# Changing a nanobody against a Ycf48/Hcf136-like protein

The target is a photosynthesis system II assembly factor Ycf48/Hcf136-like domain-containing protein from Embryophyta.

Target sequence: MGWRADGGLWLLVRGGGLFLSKGTGIVEDFEEALVQSRGFGILDVGYRSKDEAWAAGGSGVLLKTTKGGKTWVHDRAADNIPGNLYSVKFIGDNQGFVLGNDGVLLRYVG

Starting nanobody binder, numbered sequentially: QVQLVESGGGLVQAGGSLRLACIASGRTSSIIAMAWFRQAPGKEREFVAAIILAVGITYYGESVKGRFTISRDNAKNTVYLQMNRLKPEDTAVYFCAAESSDFIMVKRAGSYGFWGQGTQVTVSS

Structure prediction before any mutation:
Amino acid sequence: MGWRADGGLWLLVRGGGLFLSKGTGIVEDFEEALVQSRGFGILDVGYRSKDEAWAAGGSGVLLKTTKGGKTWVHDRAADNIPGNLYSVKFIGDNQGFVLGNDGVLLRYVG
Amino acid sequence: QVQLVESGGGLVQAGGSLRLACIASGRTSSIIAMAWFRQAPGKEREFVAAIILAVGITYYGESVKGRFTISRDNAKNTVYLQMNRLKPEDTAVYFCAAESSDFIMVKRAGSYGFWGQGTQVTVSS
């Protein structure tokens, strides 16, 4: 699990599902995020800002949100990557990386 | 809808210099990174250099580091490759590449979605 940039939480569950807290204070409820990962599990989520984040997963799954996690769309940056993408990390809002199997390293250049 | 056109190739003596240019047209505002790759006959494409257009950060292949310099003119949608102290092993077709995605594997050809037709560089002994 981890922190969203707005101070809320995200969770990954067995089976690769992604859940988002409904608020940023004392967290009572989570809501499942609708991710279209083609049956592959989400392995990590990294927020660049309150609105922008990436979710990485099995078999080259990479999804981007521009709405804080409410909607997730395919990111073509991983289209030719067959292995798992297992880590998404940002250092501030302008340095970021996605790590995958077999030495895969994507750099945030946006 | 991005088109890339290379120029500046040719024949040069070993030890000489050439400057390649790559001019982008079309939806150029979406381009985030541009790069040069080269391919000699019978070999895989080799990463030469890349530049992140907005910030000017550059990357070089080990075989050209210290000899080649990539630079940009964002107003002209142009990227240059200054090639100094050229060697016969630099002989190749040089390709310009571009990409608009927020994430890339900078030194991997597969990360670039737009490609030019290439320009020949021949370095004679």
């Amino acid at each position: 699990m981890g922190w969203r940039a707005d101070g809320g939480l995200w969770l990954l569950v067995r089976g690769g599902g992604l859940f988002l807290s409904k608020g940023t204070g004392i967290v009572e409820d989570f809501e499942e995020a609708l991710v279209q990962s083609r049956g592959f599990g989400i392995l990590d989520v990294g927020y660049r800002s309150k609105d922008e984040a990436w979710a990485a997963g099995g078999s080259g799954v990479l999804l981007k949100t521009t709405k804080g996690g409410k909607t997730w769309v395919h990111d073509r940056a991983a289209d030719n990557i067959p292995g798992n993408l297992y880590s998404v990390k940002f250092i501030g809002d302008n340095q970021g990386f996605v790590l995958g199997n077999d030495g895969v390293l994507l750099r945030y250049v946006g | 809808q991005v088109q890339l056109v290379e120029s500046g190739g040719g024949l040069v003596q070993a030890g000489g210099s050439l400057r390649l240019a790559c001019i982008a047209s079309g939806r150029t505002s979406s381009i985030i990174a541009m790069a040069w790759f080269r391919q000699a006959p019978g070999k895989e494409r080799e990463f030469v250099a890349a530049i992140i257009l907005a910030v000017g950060i550059t990357y070089y292949g080990e075989s050209v580091k210290g000899r080649f310099t990539i630079s940009r003119d964002n107003a002209k949608n142009t990227v240059y490759l200054q090639m100094n102290r050229l060697k016969p092993e630099d002989t190749a077709v040089y390709f310009c590449a571009a990409e608009s995605s927020d994430f890339i594997m900078v030194k991997r050809a597969g990360s670039y979605g737009f490609w030019g037709q290439g320009t020949q560089v021949t370095v004679s002994s």

All structures, and all verdicts on whether binding rises, falls or holds, are computed rather than measured.

## Round 1: p.Ile32Leu + p.Ala54Thr + p.Val106Ile

In the binder, CDR1 Ile32 rests against target Val109 and Gly110, CDR2 Ala54 has no stable contact, and CDR3 Val106 grazes target Arg107.

The changed binder likely forms a tighter complex than the start and becomes the current lead. Leu32 keeps both contacts, Thr54 brushes the same pair, and the longer Ile106 settles against target Arg107. Added packing may outweigh the lost contacts of binder Glu99 with target Arg76 and binder Asp102 with target Gly110.

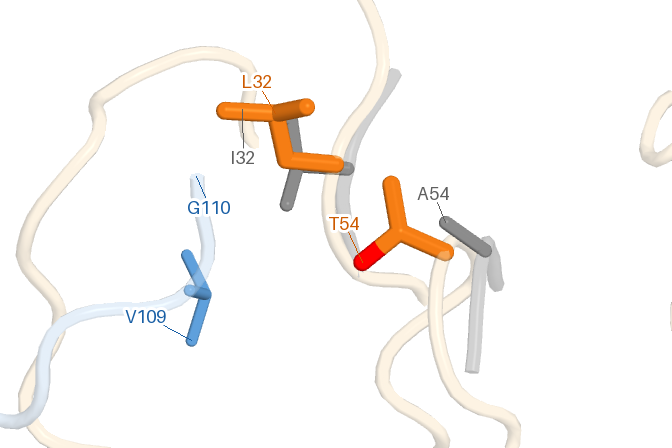
p.Ile32Leu and p.Ala54Thr (old side chains gray, new orange) beside target Val109 and Gly110 (blue). In every panel, a dashed line is a polar contact in that particular model; the text goes by what most predictions agree on, which may be fewer bonds.

## Round 2: p.Ile52Tyr + p.Asp102Leu + p.Ile104Lys

Binder Ile52 (CDR2) and Ile104 (CDR3) touch target Val109, and Ile104 makes a backbone hydrogen bond with target Arg107. Binder Asp102 (CDR3) lies against target Trp54 and Tyr108 and forms a salt bridge with target Lys64.

This variant is predicted to fall far below the current lead. No reliable binding pose emerges, but leucine cannot form the salt bridge, and lysine brings charge to a hydrophobic contact.

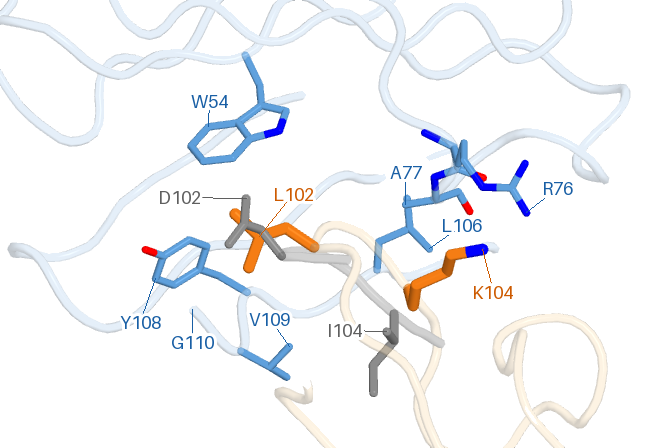
p.Asp102Leu and p.Ile104Lys, overlaid on the earlier pose, with target Trp54, Tyr108 and Val109.

## Round 3: p.Leu32Ile + p.Ser101His + p.Asp102Pro

Binder Leu32 touches target Val109 and Gly110, and CDR3 Ser101 touches target Ala77. Besides its salt bridge, binder Asp102 bonds to the target Val109 backbone.

Interaction is expected to be strongly disfavoured, and the binder cannot be placed confidently. Proline lacks both the charge and the backbone NH of aspartate, which may matter more than restoring the original Ile32.

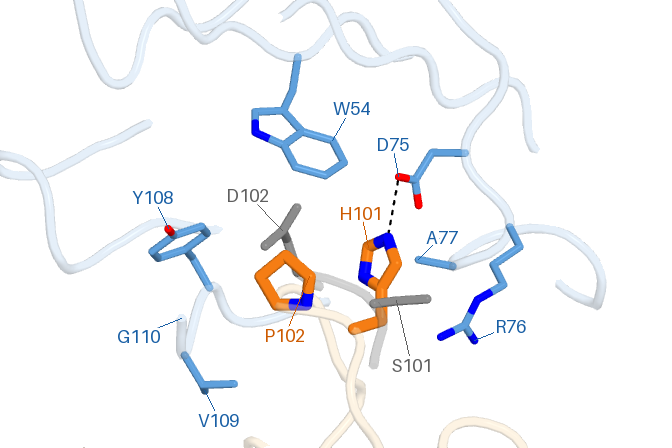
p.Asp102Pro and p.Ser101His with target Trp54, Ala77 and Val109.

## Round 4: p.Leu32Ile + p.Tyr59Thr + p.Ile104Tyr

Binder Leu32 and Ile104 both contact target Val109, while CDR2 Tyr59 just reaches target Arg107.

Predicted recognition is much poorer than in the current lead. The pose is uncertain, though a tyrosine ring may be too bulky for binder position 104.

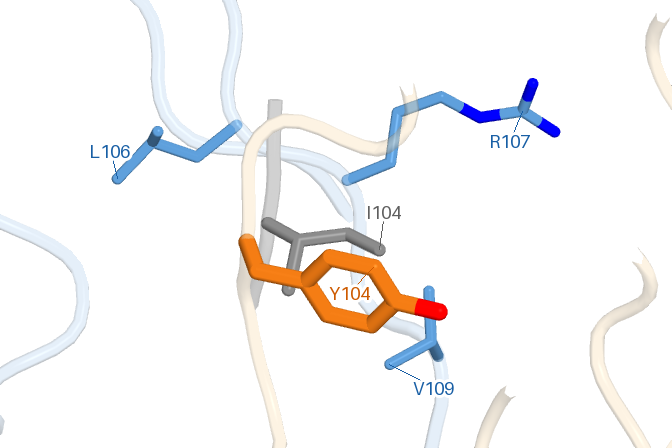
p.Ile104Tyr with target Leu106, Arg107 and Val109.

## Round 5: p.Leu32Lys + p.Ser101Thr + p.Ala109Pro

Binder Leu32 meets target Val109 and Gly110, Ser101 meets target Ala77, and the binder's CDR3 Ala109 has no steady partner.

The complex is likely tighter, making this the current lead. Lys32 retains only target Val109, Pro109 makes no lasting contact, and Thr101 touches both target Arg76 and Ala77. Binder Glu99 regains its salt bridge to target Arg76, and binder Ser100 adds a hydrogen bond to it. This network plausibly explains the gain, though no single change can be credited.

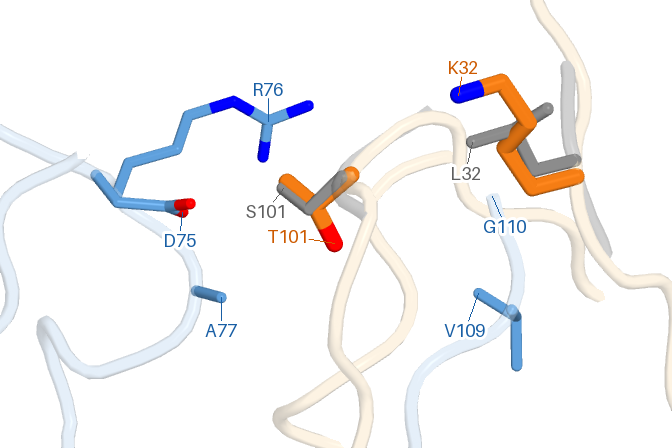
p.Ser101Thr and p.Leu32Lys with target Arg76, Ala77 and Val109.

## Round 6: p.Ser100Gly + p.Asp102Asn + p.Arg108Gln

In CDR3, Ser100 hydrogen-bonds to target Arg76, Asp102 pairs with target Lys64, and Arg108 has no stable contact.

The variant is predicted to underperform the current lead badly. Gly100 loses its bond and Gln108 finds no partner. Asn102 keeps the packing but loses the salt bridge, suggesting that aspartate's shape alone is insufficient.

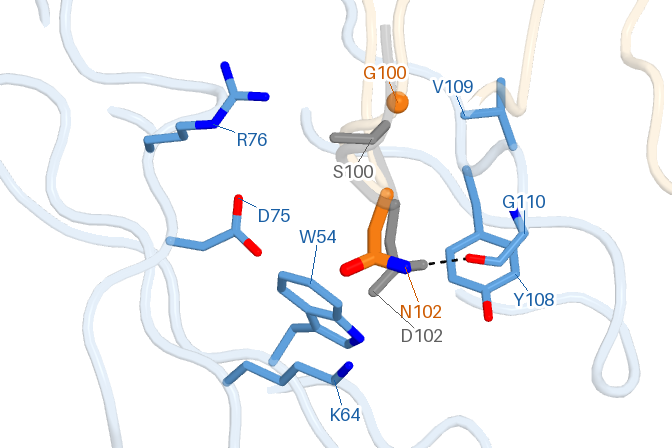
p.Asp102Asn and p.Ser100Gly with target Lys64 and Arg76.

## Round 7: p.Ile52Phe + p.Thr101Glu + p.Ile104Phe

Binder Ile52 and Ile104 lean on target Val109, and Thr101 on target Arg76 and Ala77.

Modelled interaction is heavily disfavoured, with no dependable pose. Two rings may crowd target Val109, and glutamate could be repelled by nearby target Asp75.

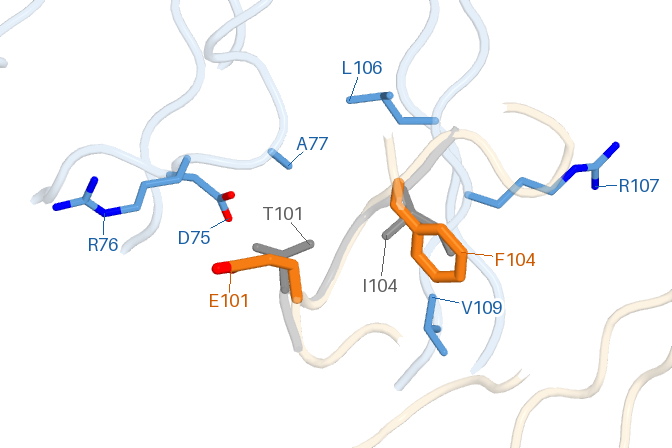
p.Ile104Phe and p.Thr101Glu with target Asp75, Arg76 and Val109.

## Round 8: p.Tyr59Arg + p.Ile104Pro + p.Arg108Glu

Binder Tyr59 lies against target Arg107, whose backbone bonds to binder Ile104. Binder Arg108 has no steady partner.

Recognition is predicted to be far poorer, and placement is unreliable. Arg59 may repel target Arg107, while proline may strain the binder's backbone pairing.

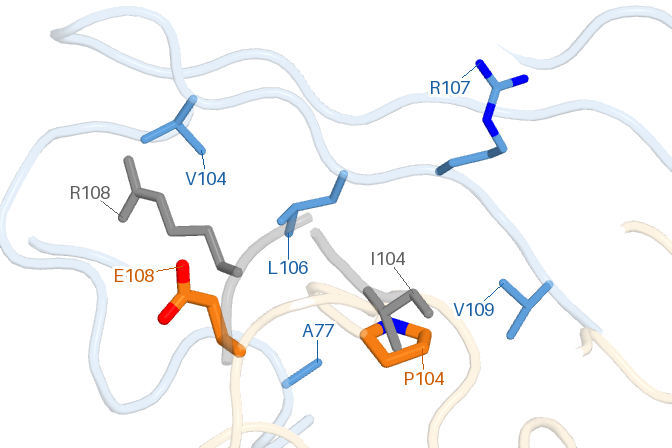
p.Ile104Pro and p.Arg108Glu with target Leu106, Arg107 and Val109.

## Round 9: p.Lys32Arg + p.Thr54Ser + p.Met105Val

Binder Lys32 touches target Val109, and Thr54 hydrogen-bonds to the backbone of target Val109 and Gly110. CDR3 Met105 spans target Ile81, Val104 and Leu106.

The complex is likely about as tight as with the current lead, which stays. Ser54 only grazes its partners, and Val105 reaches just target Leu106. These losses may be offset by Arg32 reaching target Gly110 and binder Arg108 bonding to the target Asn80 backbone.

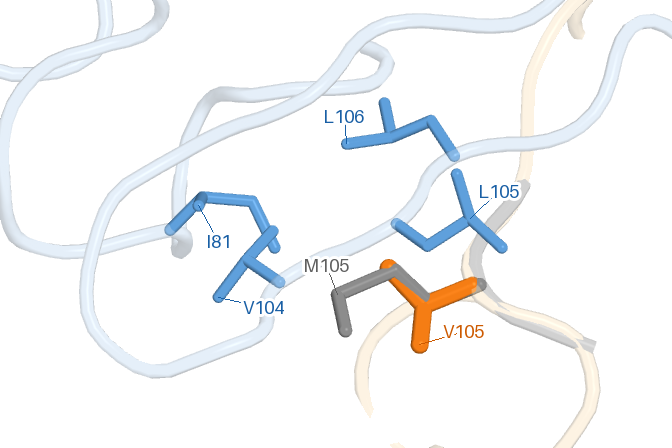
p.Met105Val with target Ile81, Val104 and Leu106.

## Round 10: p.Val55Thr + p.Tyr59Phe + p.Ile104Val

Binder Val55 (CDR2) has no stable contact, Tyr59 rests on target Arg107, and Ile104 engages target Arg107 and Val109.

This binder is predicted to outperform the current lead and replaces it. All three positions keep their previous contact patterns, leaving the gain unexplained. The tyrosine hydroxyl appears dispensable, and valine preserves the β-branched shape that suits an extended backbone.

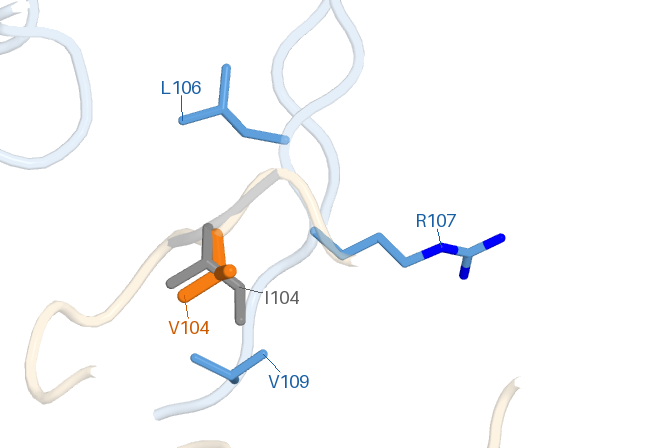
p.Ile104Val with target Leu106, Arg107 and Val109.

## Round 11: p.Ala33Val + p.Glu99Asp + p.Gly113Ala

Binder Glu99 forms a salt bridge with target Arg76. Ala33 (CDR1) and Gly113 (CDR3) make no lasting contacts.

Interaction is expected to be disfavoured. Asp99 loses the bridge, probably because it is too short, and Ala113 adds no contact. Val33 reaches target Val109, but binder Thr54 loses its bond to that residue.

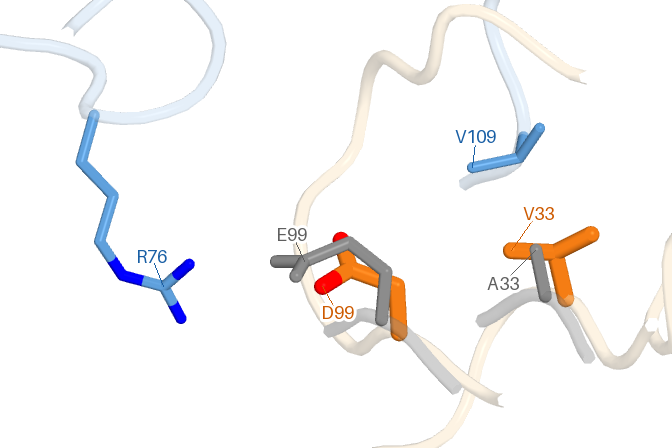
p.Glu99Asp and p.Ala33Val with target Arg76 and Val109.

## Round 12: p.Lys32Arg + p.Thr54Pro + p.Phe103Ile

Binder Lys32 touches target Val109, and Thr54 bonds to the backbone there. CDR3 Phe103 nestles among target Trp54, Phe90, Phe97, Val98, Leu106, Arg107 and Tyr108.

Computed recognition is far poorer than in the current lead, without a trustworthy pose. Isoleucine probably underfills the largely hydrophobic pocket, and proline cannot donate threonine's hydrogen bonds.

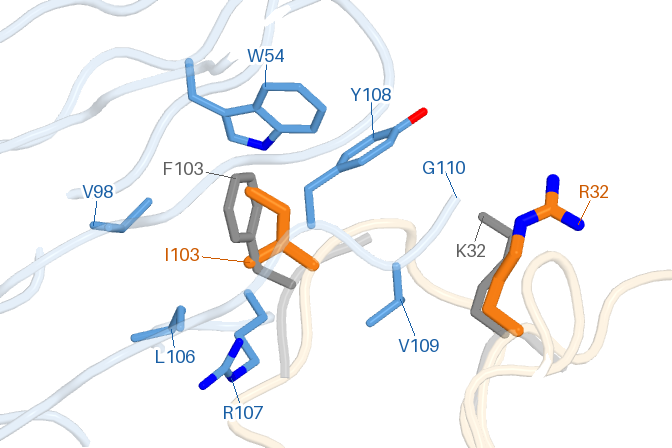
p.Phe103Ile and p.Lys32Arg with target Trp54, Val98, Tyr108 and Val109.

## Round 13: p.Phe59Met + p.Thr101Asn + p.Phe103Ile

Binder Phe59 contacts target Arg107, Thr101 contacts target Arg76 and Ala77, and Phe103 occupies the pocket.

The complex is likely looser than with the current lead. Met59 keeps its contact, and Asn101 trades target Ala77 for a hydrogen bond to target Asp75. Ile103 picks up target Ala77 but loses target Phe90, Phe97, Val98 and Arg107, suggesting a shallower fit.

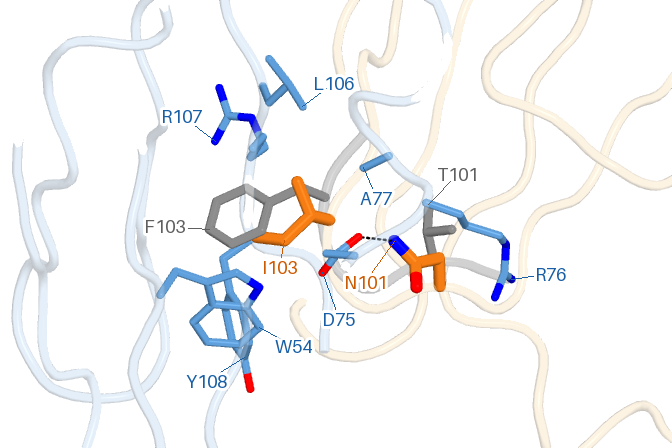
p.Phe103Ile and p.Thr101Asn with target Trp54, Asp75 and Leu106.

## Round 14: p.Lys32Arg + p.Asp102Ser + p.Met105Pro

Binder Lys32 touches target Val109, Asp102 pairs with target Lys64, and Met105 covers target Ile81, Val104 and Leu106.

The variant is predicted to trail the current lead by a wide margin. Arg32 gains a bond to target Gly110, but Ser102 loses the salt bridge and Pro105 retains only target Leu106. Similar trimming at position 105 is tolerated in round 9, so the missing charge or proline's rigidity seems the likelier cause.

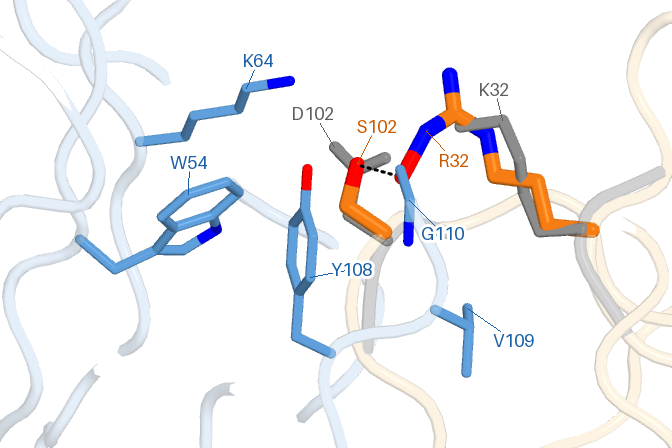
p.Asp102Ser and p.Lys32Arg with target Lys64, Val109 and Gly110.

## Round 15: p.Ala33Asp + p.Ser100Gly + p.Val104Pro

Binder Ala33 has no steady partner, Ser100 bonds to target Arg76, and Val104 engages target Arg107 and Val109.

Predicted interaction is sharply disfavoured. Asp33 finds no partner and Gly100 loses its bond. Pro104 keeps its contacts, but binder Thr54 and Asp102 lose their bonds to target Gly110, perhaps because the loop shifts.

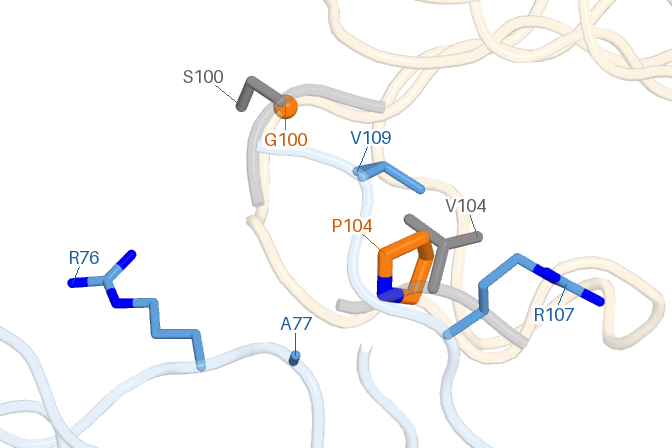
p.Val104Pro and p.Ser100Gly with target Arg76, Arg107 and Val109.

## Round 16: p.Lys32Leu + p.Thr101Trp + p.Ile106Pro

Binder Lys32 meets target Val109, Thr101 meets target Arg76 and Ala77, and Ile106 meets target Arg107.

Recognition is expected to be much poorer, and no convincing pose appears. Leu32 features in an earlier lead, so suspicion falls on tryptophan's bulk or proline's backbone constraint.

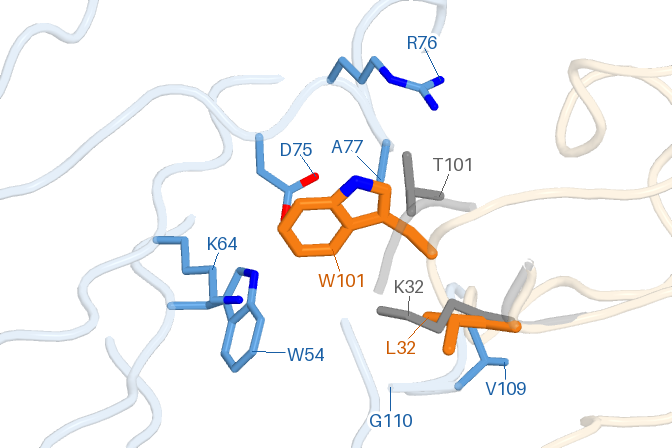
p.Thr101Trp and p.Lys32Leu, overlaid on the earlier pose, with target Arg76, Ala77 and Val109.

## Round 17: p.Ile52Tyr + p.Thr101Val + p.Val104Asn

Binder Ile52 and Val104 touch target Val109, while Thr101 touches target Arg76 and Ala77.

The complex is likely far looser. All three replacements keep their contacts, and only the backbone bond from binder Asp102 to target Gly110 disappears. That hardly explains so large a drop, though polar asparagine may suit target Val109 poorly.

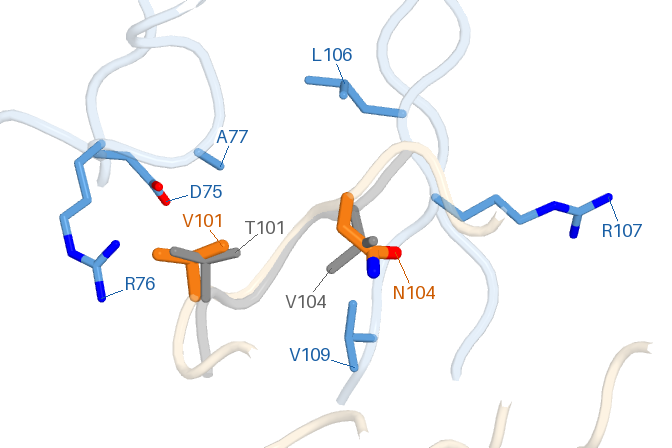
p.Val104Asn and p.Thr101Val with target Arg76, Ala77 and Val109.

## Round 18: p.Lys32Met + p.Asp102Lys + p.Val104Asp

Binder Lys32 and Val104 contact target Val109. Binder Asp102 pairs with target Lys64 while sitting near the like-charged target Asp75.

This binder is predicted to perform far below the current lead and has no credible pose. Lys102 would face another positive charge in target Lys64, and Asp104 would put charge against a hydrophobic neighbour.

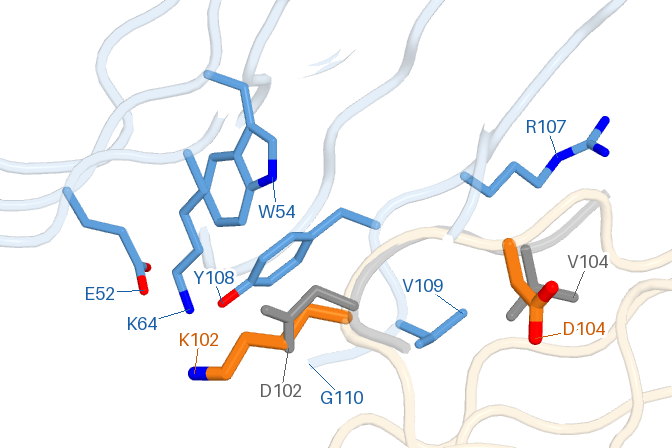
p.Asp102Lys and p.Val104Asp with target Lys64, Arg107 and Val109.

## Round 19: p.Phe59Asn + p.Asp102Phe + p.Phe103Leu

Binder Phe59 rests on target Arg107, Asp102 bridges to target Lys64, and Phe103 fills the pocket.

Interaction is expected to be strongly disfavoured, with placement unresolved. Removing the charge and the pocket-filling ring together probably weakens two neighbouring anchors.

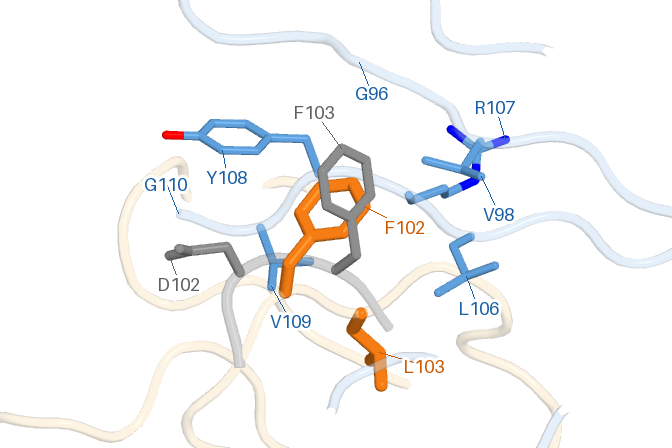
p.Phe103Leu and p.Asp102Phe, overlaid on the earlier pose, with target Val98, Leu106 and Tyr108.

## What the predictions favour

The best design is the round 10 binder, which also carries forward rounds 1 and 5. It is predicted to bind far better than the start, with moderate confidence in its interface.

Final sequence: QVQLVESGGGLVQAGGSLRLACIASGRTSSIKAMAWFRQAPGKEREFVAAIILTTGITFYGESVKGRFTISRDNAKNTVYLQMNRLKPEDTAVYFCAAESTDFVMIKRPGSYGFWGQGTQVTVSS

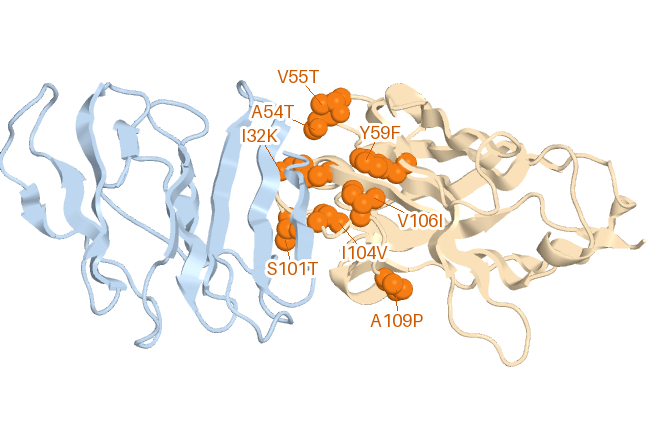
The final complex, with target pale blue, binder pale orange and side chains differing from the start as orange spheres.

Because changes always come in groups, preferences at single positions are inferences. Binder CDR3 carries most of the interface. The predictions favour Asp102 opposite target Lys64, Phe103 in the pocket around target Trp54 and Tyr108, and a compact, branched hydrophobic residue at binder position 104, pairing with the target Arg107 backbone beside target Val109.

Target Arg76 appears best served by the binder's long, acidic Glu99, hydrogen-bonding Ser100 and small Thr101. Binder Phe59 and Ile106 supply packing against target Arg107, while binder Ile52 and Thr54 offer hydrophobic contact and hydrogen bonds at the target's C-terminal end. Binder position 32 seems more permissive, and position 105 accepts methionine or valine against target Leu106.

The predictions argue against removing the binder's charge at 102, replacing its ring at 103 with an aliphatic side chain, putting aromatic or polar residues at 104, adding rings at 52 or 101, and introducing proline where the binder touches the target.